# Mutating a minibinder against a molybdopterin oxidoreductase

The target was a molybdopterin oxidoreductase from Paracholeplasma, or possibly one domain of it.

Target sequence: MTKTMTCIRCPIGCQLMIHDNEITGNRCKRGYEYARQELSCPKRLVTTTTKTTSKLTPRLPVKTDDMIEKKYVFEVIDASRKIIVSPPINVGDVLIENLFGTGVNLISTKKIER

Starting binder: SLAERFINEMLDSLESNFPELEFELEIDEDRNILILVFEYDGKPYVVSLQADDIDFKNLTEEEFDEEFDIELYFMADRVIFILEN

Computed backbone of the complex, before any changes:
Amino acid sequence: MTKTMTCIRCPIGCQLMIHDNEITGNRCKRGYEYARQELSCPKRLVTTTTKTTSKLTPRLPVKTDDMIEKKYVFEVIDASRKIIVSPPINVGDVLIENLFGTGVNLISTKKIER
Amino acid sequence: SLAERFINEMLDSLESNFPELEFELEIDEDRNILILVFEYDGKPYVVSLQADDIDFKNLTEEEFDEEFDIELYFMADRVIFILEN
Repeated sequence: MTKTMTCIRCPIGCQLMIHDNEITGNRCKRGYEYARQELSCPKRLVTTTTKTTSKLTPRLPVKTDDMIEKKYVFEVIDASRKIIVSPPINVGDVLIENLFGTGVNLISTKKIER
Repeated sequence: SLAERFINEMLDSLESNFPELEFELEIDEDRNILILVFEYDGKPYVVSLQADDIDFKNLTEEEFDEEFDIELYFMADRVIFILEN
């Protein structure tokens, strides 16, 4: 199977190609290492928003409190879109616990009082 | 398409504002989700758009004009938040 991706380790943005676990297109070792990471166990720190009942702050910025597997990224965002939270909310409040059985939580990054 | 233009202009603007970072934008058209992907301090971050009601398949010039600056500001603000925390 052939995959292509852009190396995000530096501003050059090399176009990497992965074919049968062989990596090409990298101009430096950082691009090779990036592609190897993406093949093995890609994880992400996800930042998104949730809806609130606040008229002053209708969207609350939220994040995962640890890295979550890349395969869940769009599902995290979709789940965050489906909840509505109500003030008061503090930074670090858990809004969704144990996302998809991973032990990773969705937490608030902003305090809203009303 | 206007969706492609939205994506490309957002990337250009973010790369201009954060020249030390390399960004990738990814879209899930079925979920109507756009994400920004980048690495900072060895950690791989994802930031999604603030809005969940931008219809990229049917994006109009009016929607582009209304949403682009709002979402660009939001993305930049979230990138700054990540860089500072």

All structures and binding effects described here were predicted by computer, not measured.

## Round 1

The first mutant changed I to K at position 33 and D to W at position 52; predicted target binding was greatly diminished. On the binder's second strand, I33 had rested against target F74, I77 and R81, while loop residue D52 had formed a salt bridge with target K51. Neither replacement held a lasting contact, and the binder docked differently. Losing a hydrophobic contact and a charge pair together plausibly dislodged it. The starting design was kept.

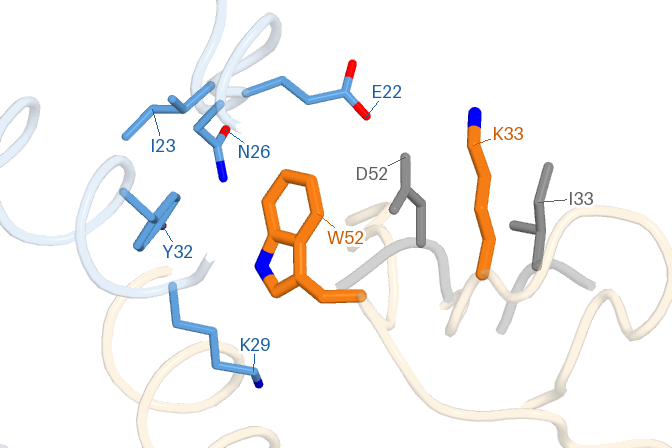
I33K and D52W near target I23, N26, K29 and Y32, with the old binder overlaid on the new pose, old side chains in gray, new ones in orange and target residues in blue. In every panel, a dashed line is a polar contact in that particular model; the description keeps to bonds found in a majority of the models.

## Round 2

F to L at position 74 with R to I at position 78, compared with the starting design, was predicted to enhance affinity. Both sit on the binder's second helix. L74 only grazed the target where the phenylalanine had leaned on T49, while I78 retained the arginine's contacts with target T47 and P61. An uncharged, branched side chain may suit that threonine and proline surface, though neither mutation was tested alone. This became the best design so far.

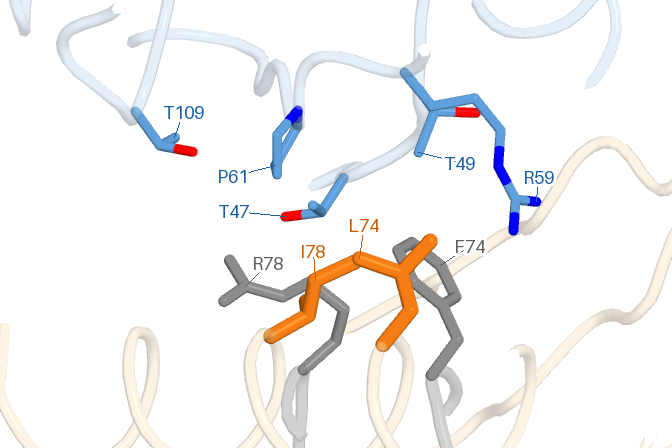
F74L and R78I beside target T47, T49, R59 and P61.

## Round 3

E to N at position 22 and L to M at position 49 in the binder were expected to lower affinity sharply. In a loop, N22 gained a hydrogen bond to the backbone of target C7 and touched P11. On the third strand, M49 met target T49 more fully than leucine had. These added contacts did not explain the loss, and the pair was dropped.

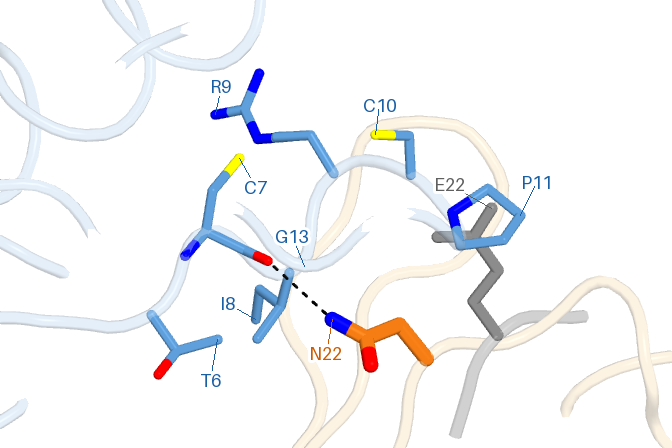
E22N beside target C7 and P11.

## Round 4

The next mutant carried E to A at position 24; predicted binding was diminished. On the binder's first strand, E24 had made no consistent contact, whereas A24 touched target P11. Alanine is a poorer strand former, which might matter, but the contacts gave no clear reason. The glutamate stayed.

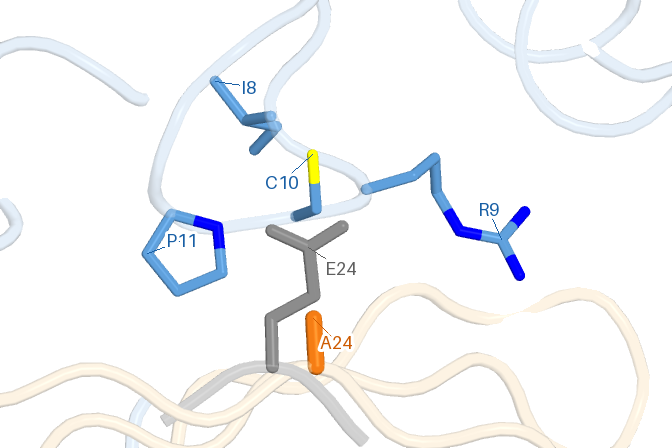
E24A near target I8, R9, C10 and P11.

## Round 5

K to M at position 43 with Y to A at position 45, compared with the best design so far, was predicted to reduce affinity greatly. Both third-strand residues had lain against target L45. M43 lost that contact and A45 hardly reached it. Uncovering this leucine may have outweighed gains elsewhere, including a salt bridge from binder D52 to target R81. Neither mutation was kept.

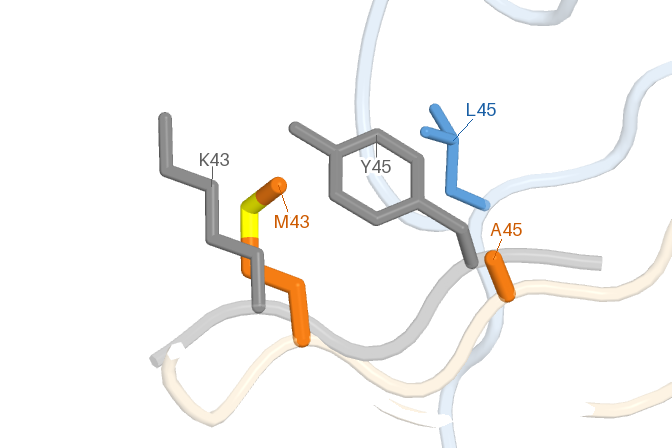
K43M and Y45A beside target L45.

## Round 6

E to T at position 24 and D to E at position 52 in the binder were expected to lower affinity substantially. Position 24 still had no regular partner on the target, and the longer E52 preserved the salt bridge to target K51. The contacts left this decline unexplained, and both mutations were discarded.

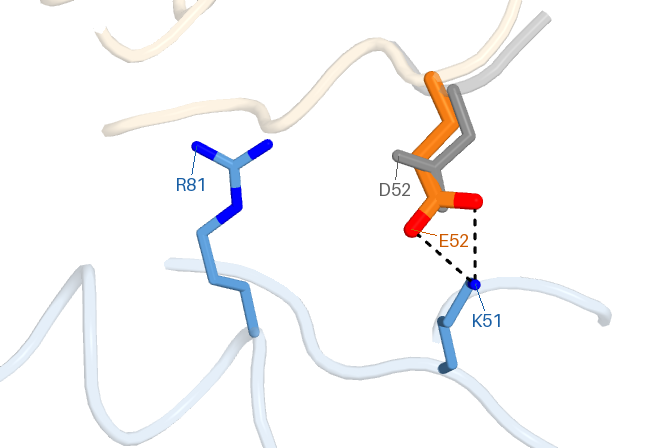
D52E near target K51 and R81.

## Round 7

This mutant combined E to K at position 22 with I to M at position 35; predicted binding fell steeply. K22 newly lay along target T6, I8, P11 and G13, and second-strand M35 reached target I77 as well as F74. Across the interface, binder I78 lost target P61. That loss may have mattered, but the wider contacts at the mutated sites offered no explanation. The pair was rejected.

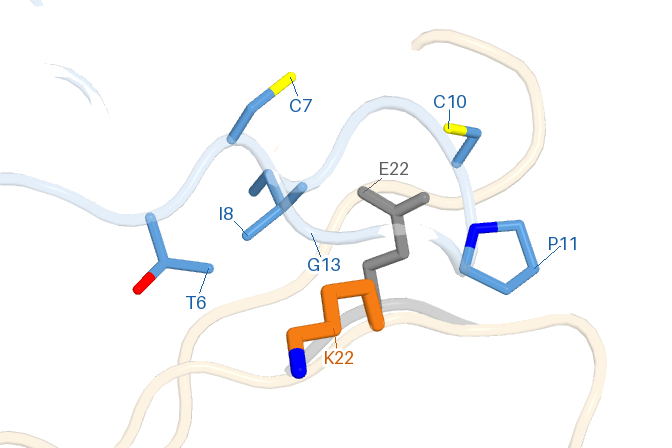
E22K beside target T6, I8, P11 and G13, with the old binder overlaid on the new pose.

## Round 8

E to R at position 24 with L to I at position 74, relative to the best design so far, was predicted to reduce affinity severely. R24 found no stable partner. I74 settled against target R59, and binder R31 lost its salt bridge to target D78. Isoleucine favors helices less than leucine does, a possible cost that could not be separated from the effect of R24. Neither was retained.

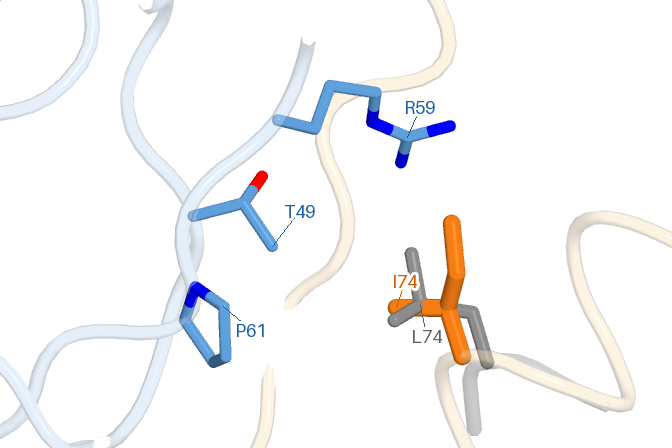
L74I beside target T49, R59 and P61.

## Round 9

R to Y at position 31 and K to W at position 43 in the binder were expected to lower affinity drastically. Loop residue R31 had touched target F74, paired with D78 and hydrogen-bonded through its backbone to R81, while binder K43 had covered target L45. The mutant could not be placed reliably, so its contacts were unknown. Rigid rings may have been poor substitutes for flexible, charged side chains. Both were dropped.

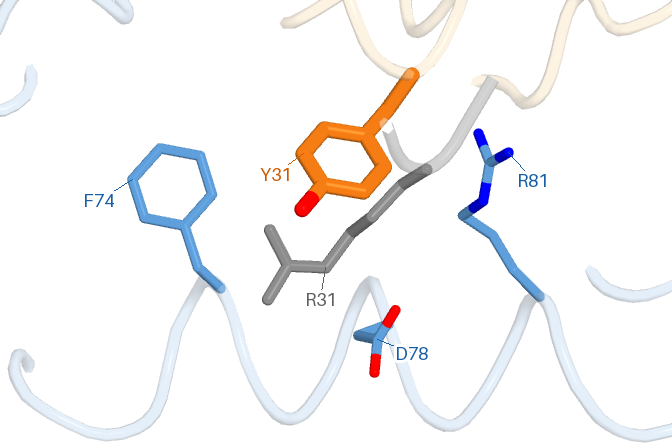
R31Y near target F74, D78 and R81.

## Round 10

The mutant had V to M at position 46 and I to V at position 82; predicted binding was greatly diminished, with no trustworthy docking. Binder V46 had made backbone hydrogen bonds with target L45 and T47, joining the two proteins strand to strand, while its side chain met R44 and V73. Helix residue I82 had only brushed target T47. Losing a strand-favoring valine at the junction seemed the likelier cause, and the design stayed unchanged.

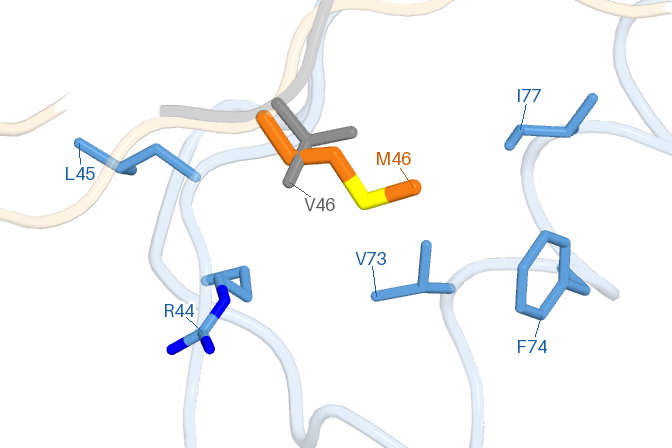
V46M among target R44, L45, V73, F74 and I77.

## Round 11

R to E at position 31 with V to F at position 47, compared with the best design so far, was predicted to reduce affinity sharply. The modelled placement was again uncertain. E31 would put a negative charge near target D78, the arginine's former partner. Binder V47 had lightly touched target T47, and a phenyl ring there might crowd the paired strands. Either could have hurt, and neither was kept.

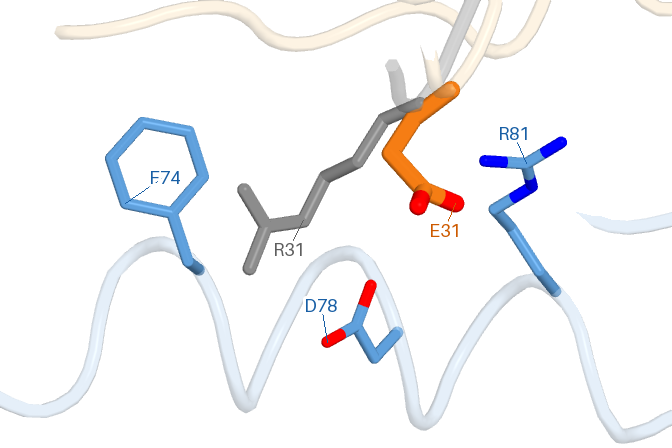
R31E near target F74, D78 and R81, with the variant overlaid on the earlier design's pose.

## Round 12

S to A at position 48 in the binder was expected to raise affinity. This third-strand residue kept its backbone hydrogen bonds to target T47 and T48 and its contact with I77. Those bonds needed no hydroxyl, and a small nonpolar side chain probably suited the isoleucine better. The gain came even though binder R31 lost its polar links to target D78 and R81. A48 joined L74 and I78 in the best design so far.

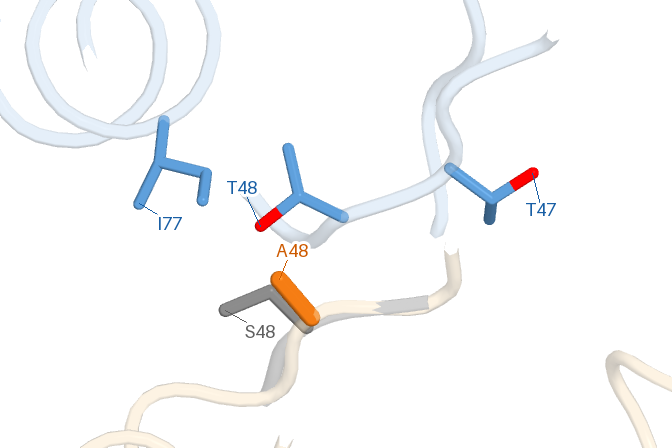
S48A beside target T47, T48 and I77.

## Round 13

This mutant paired L to F at position 49 with E to Y at position 71; predicted binding dropped steeply, and no dependable complex emerged. Binder L49 had skimmed target T49 and R59, and E71, on the second helix, had formed a salt bridge with R59. Removing that charge while adding two rings near the same arginine may have disrupted the fit. Both were discarded.

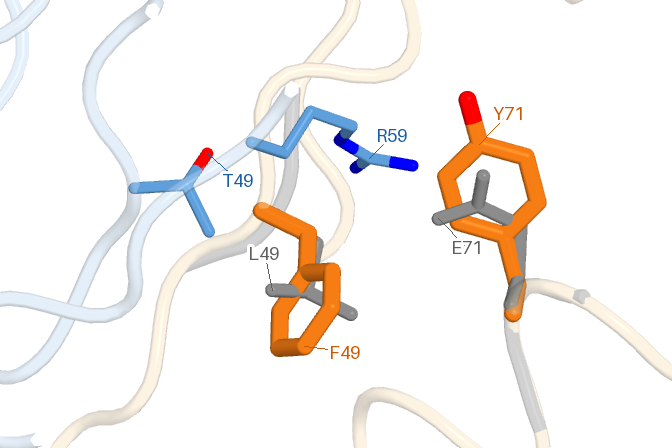
L49F and E71Y near target T49 and R59, with the variant overlaid on the earlier design's pose.

## Round 14

A to I at position 48 with E to L at position 71, against the best design so far, was predicted to reduce affinity greatly. I48 preserved alanine's backbone bonds and its contact with target I77, but L71 gave up the salt bridge to target R59 and gained nothing. The missing charge pair was one plausible cause and extra bulk at position 48 another. The pair was rejected.

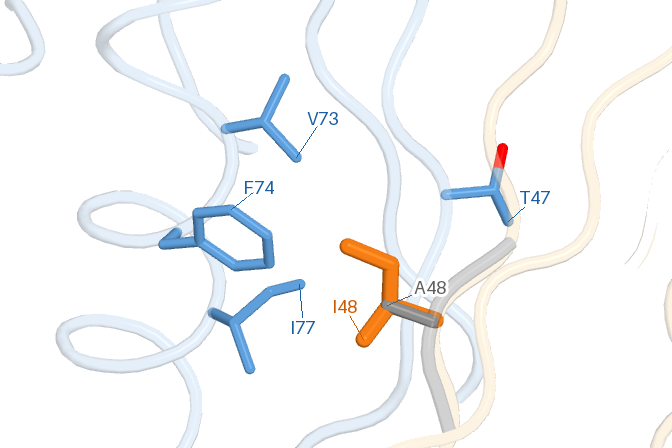
A48I beside target T47, V73, F74 and I77, with the old binder overlaid on the new pose.

## Round 15

P to Y at position 44 and I to L at position 70 in the binder were expected to lower affinity. Third-strand P44 had nestled against target R44 and M67. Y44 kept the backbone bond to target L45 but touched C41 instead, while helix residue L70 lost a faint contact with target R59. The compact proline ring may have fitted better, and the original residues stayed.

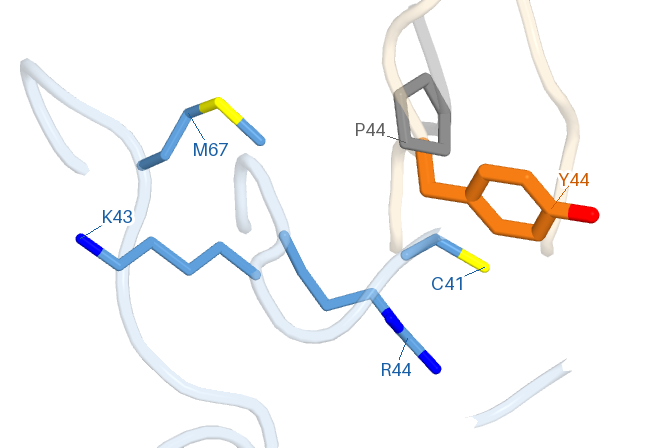
P44Y among target C41, K43, R44 and M67.

## Round 16

The mutant carried V to A at position 46 and D to N at position 52; predicted binding was severely diminished, and its position on the target was uncertain. Binder D52 had by then only grazed target R81, whereas V46 still secured the strand pairing and touched target R44. As with methionine earlier, losing the branched valine was a reasonable suspect, though neither substitution was tested alone. Both mutations were dropped.

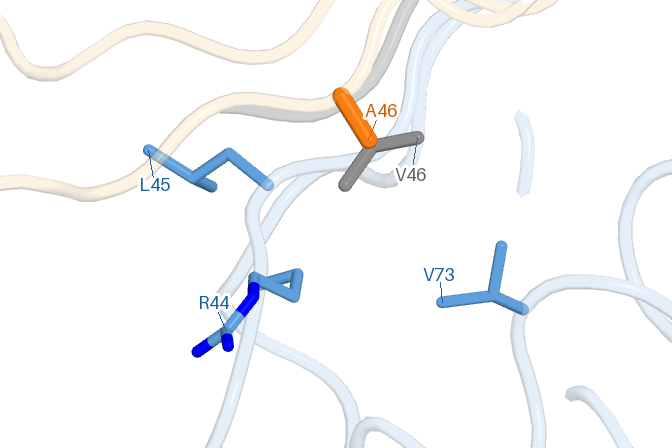
V46A near target R44, L45 and V73, with the variant overlaid on the earlier design's pose.

## Round 17

P to E at position 44, compared with the best design so far, was predicted to reduce affinity. E44 retained the backbone bond to target L45 and touched R44 without forming a salt bridge. Like tyrosine, it lost target M67. New hydrogen bonds from binder R31 and Q50 did not compensate, suggesting that proline's shape or rigidity mattered. P44 was retained.

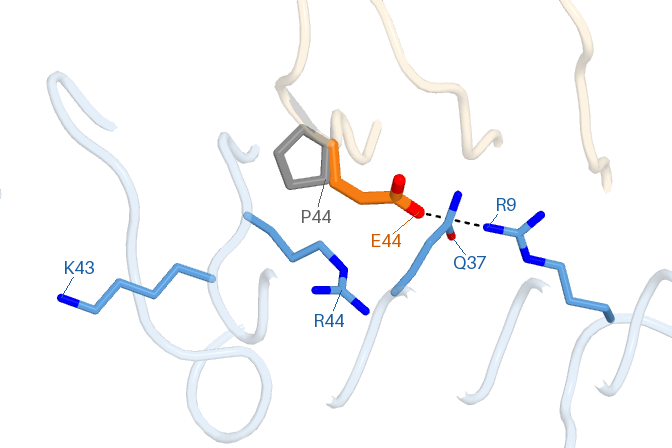
P44E near target R9, Q37, K43 and R44, with the old binder overlaid on the new pose.

## Round 18

Y to N at position 45 and Q to P at position 50 in the binder were expected to raise affinity. N45 still contacted target L45, which alanine had scarcely managed. Further along the third strand, P50 lost glutamine's hydrogen bond to target R81 but still rested against it and kept the backbone bond to R59. Binder E22 also gained target P11, and E39 gained I8 and R9. Proline may have stiffened the strand's end, though the credit could not be divided. Both mutations entered the best design so far.

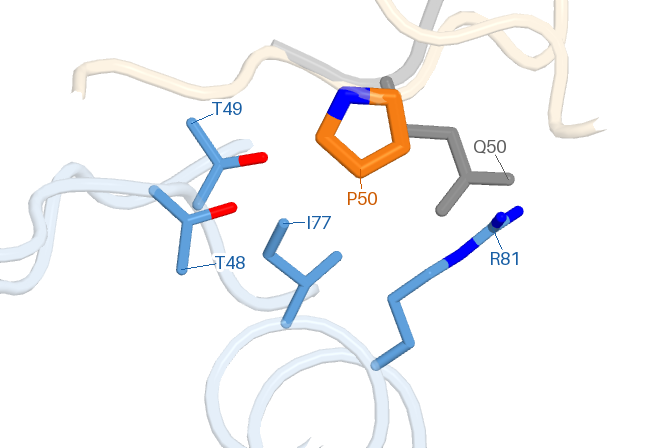
Q50P beside target T48, T49, I77 and R81, with the old binder overlaid on the new pose.

## Round 19

This mutant changed A to R at position 48; predicted binding was greatly diminished. R48 kept the backbone bonds and reached target V73 as well as I77, but the binder shifted. Its E22, I35 and E39 lost target P11, F74 and I8, respectively, although other contacts formed. A long, charged side chain probably fitted poorly against this hydrophobic patch, and alanine stayed.

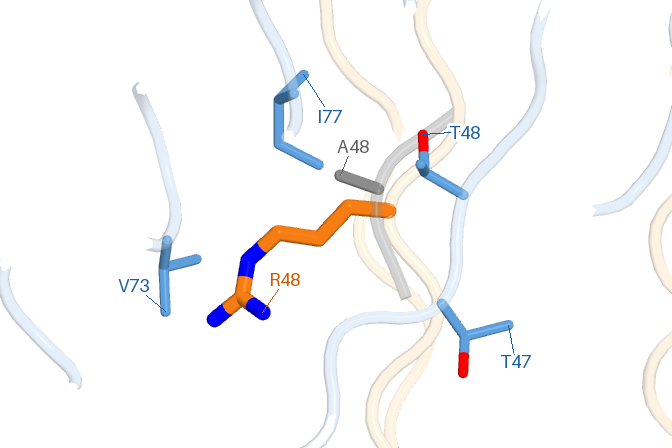
A48R beside target T47, T48, V73 and I77.

## The final design

The overall best came from round 18 and carried Y45N, S48A, Q50P, F74L and R78I. It was predicted to bind far better than the starting design, with a confidently modelled interface.

Final binder: SLAERFINEMLDSLESNFPELEFELEIDEDRNILILVFEYDGKPNVVALPADDIDFKNLTEEEFDEEFDIELYLMADIVIFILEN

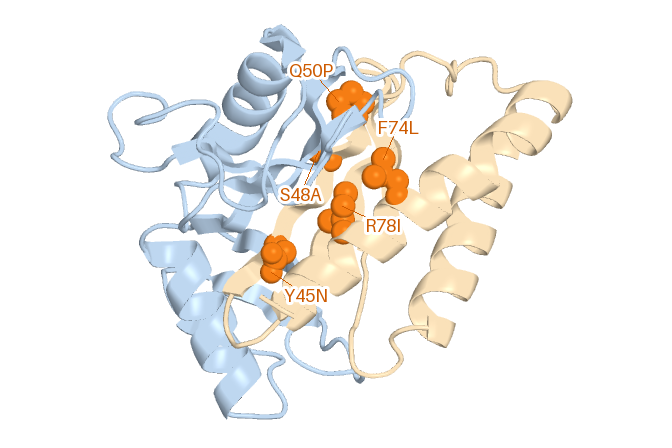
The whole final complex, with the target in pale blue, the binder in pale orange and side chains that differ from the start as orange spheres.

## What the predictions favored

The predictions favored a binder strand paired with target L45 to T48 through the backbones of positions 44, 46 and 48. Single mutations gave the firmest lessons: proline beat glutamate at 44, and small, nonpolar alanine beat serine and arginine at 48, facing target I77. Glutamate also outperformed alanine at 24, for unclear reasons.

Paired mutations gave more tentative support to branched valines at binder positions 46 and 47, side chains able to reach target L45 at 43 and 45, and proline at 50. Around that strand, the preferred binder held isoleucines at 33 and 35 against target I77 and F74, with R31 also on F74. Its second helix carried leucine at 74, isoleucine at 78 against target T47 and P61, and F81 against target K63, V91 and T109. Acidic residues at binder positions 52 and 71 paired with target R81 and R59.

Designs fared worse in the predictions when they added bulk at binder positions 44 or 46 to 49, removed those acidic residues or uncovered target L45. Extra contacts alone were a poor guide, since mutants that reached further toward target P11 from positions 22 or 24 were still predicted to bind more weakly.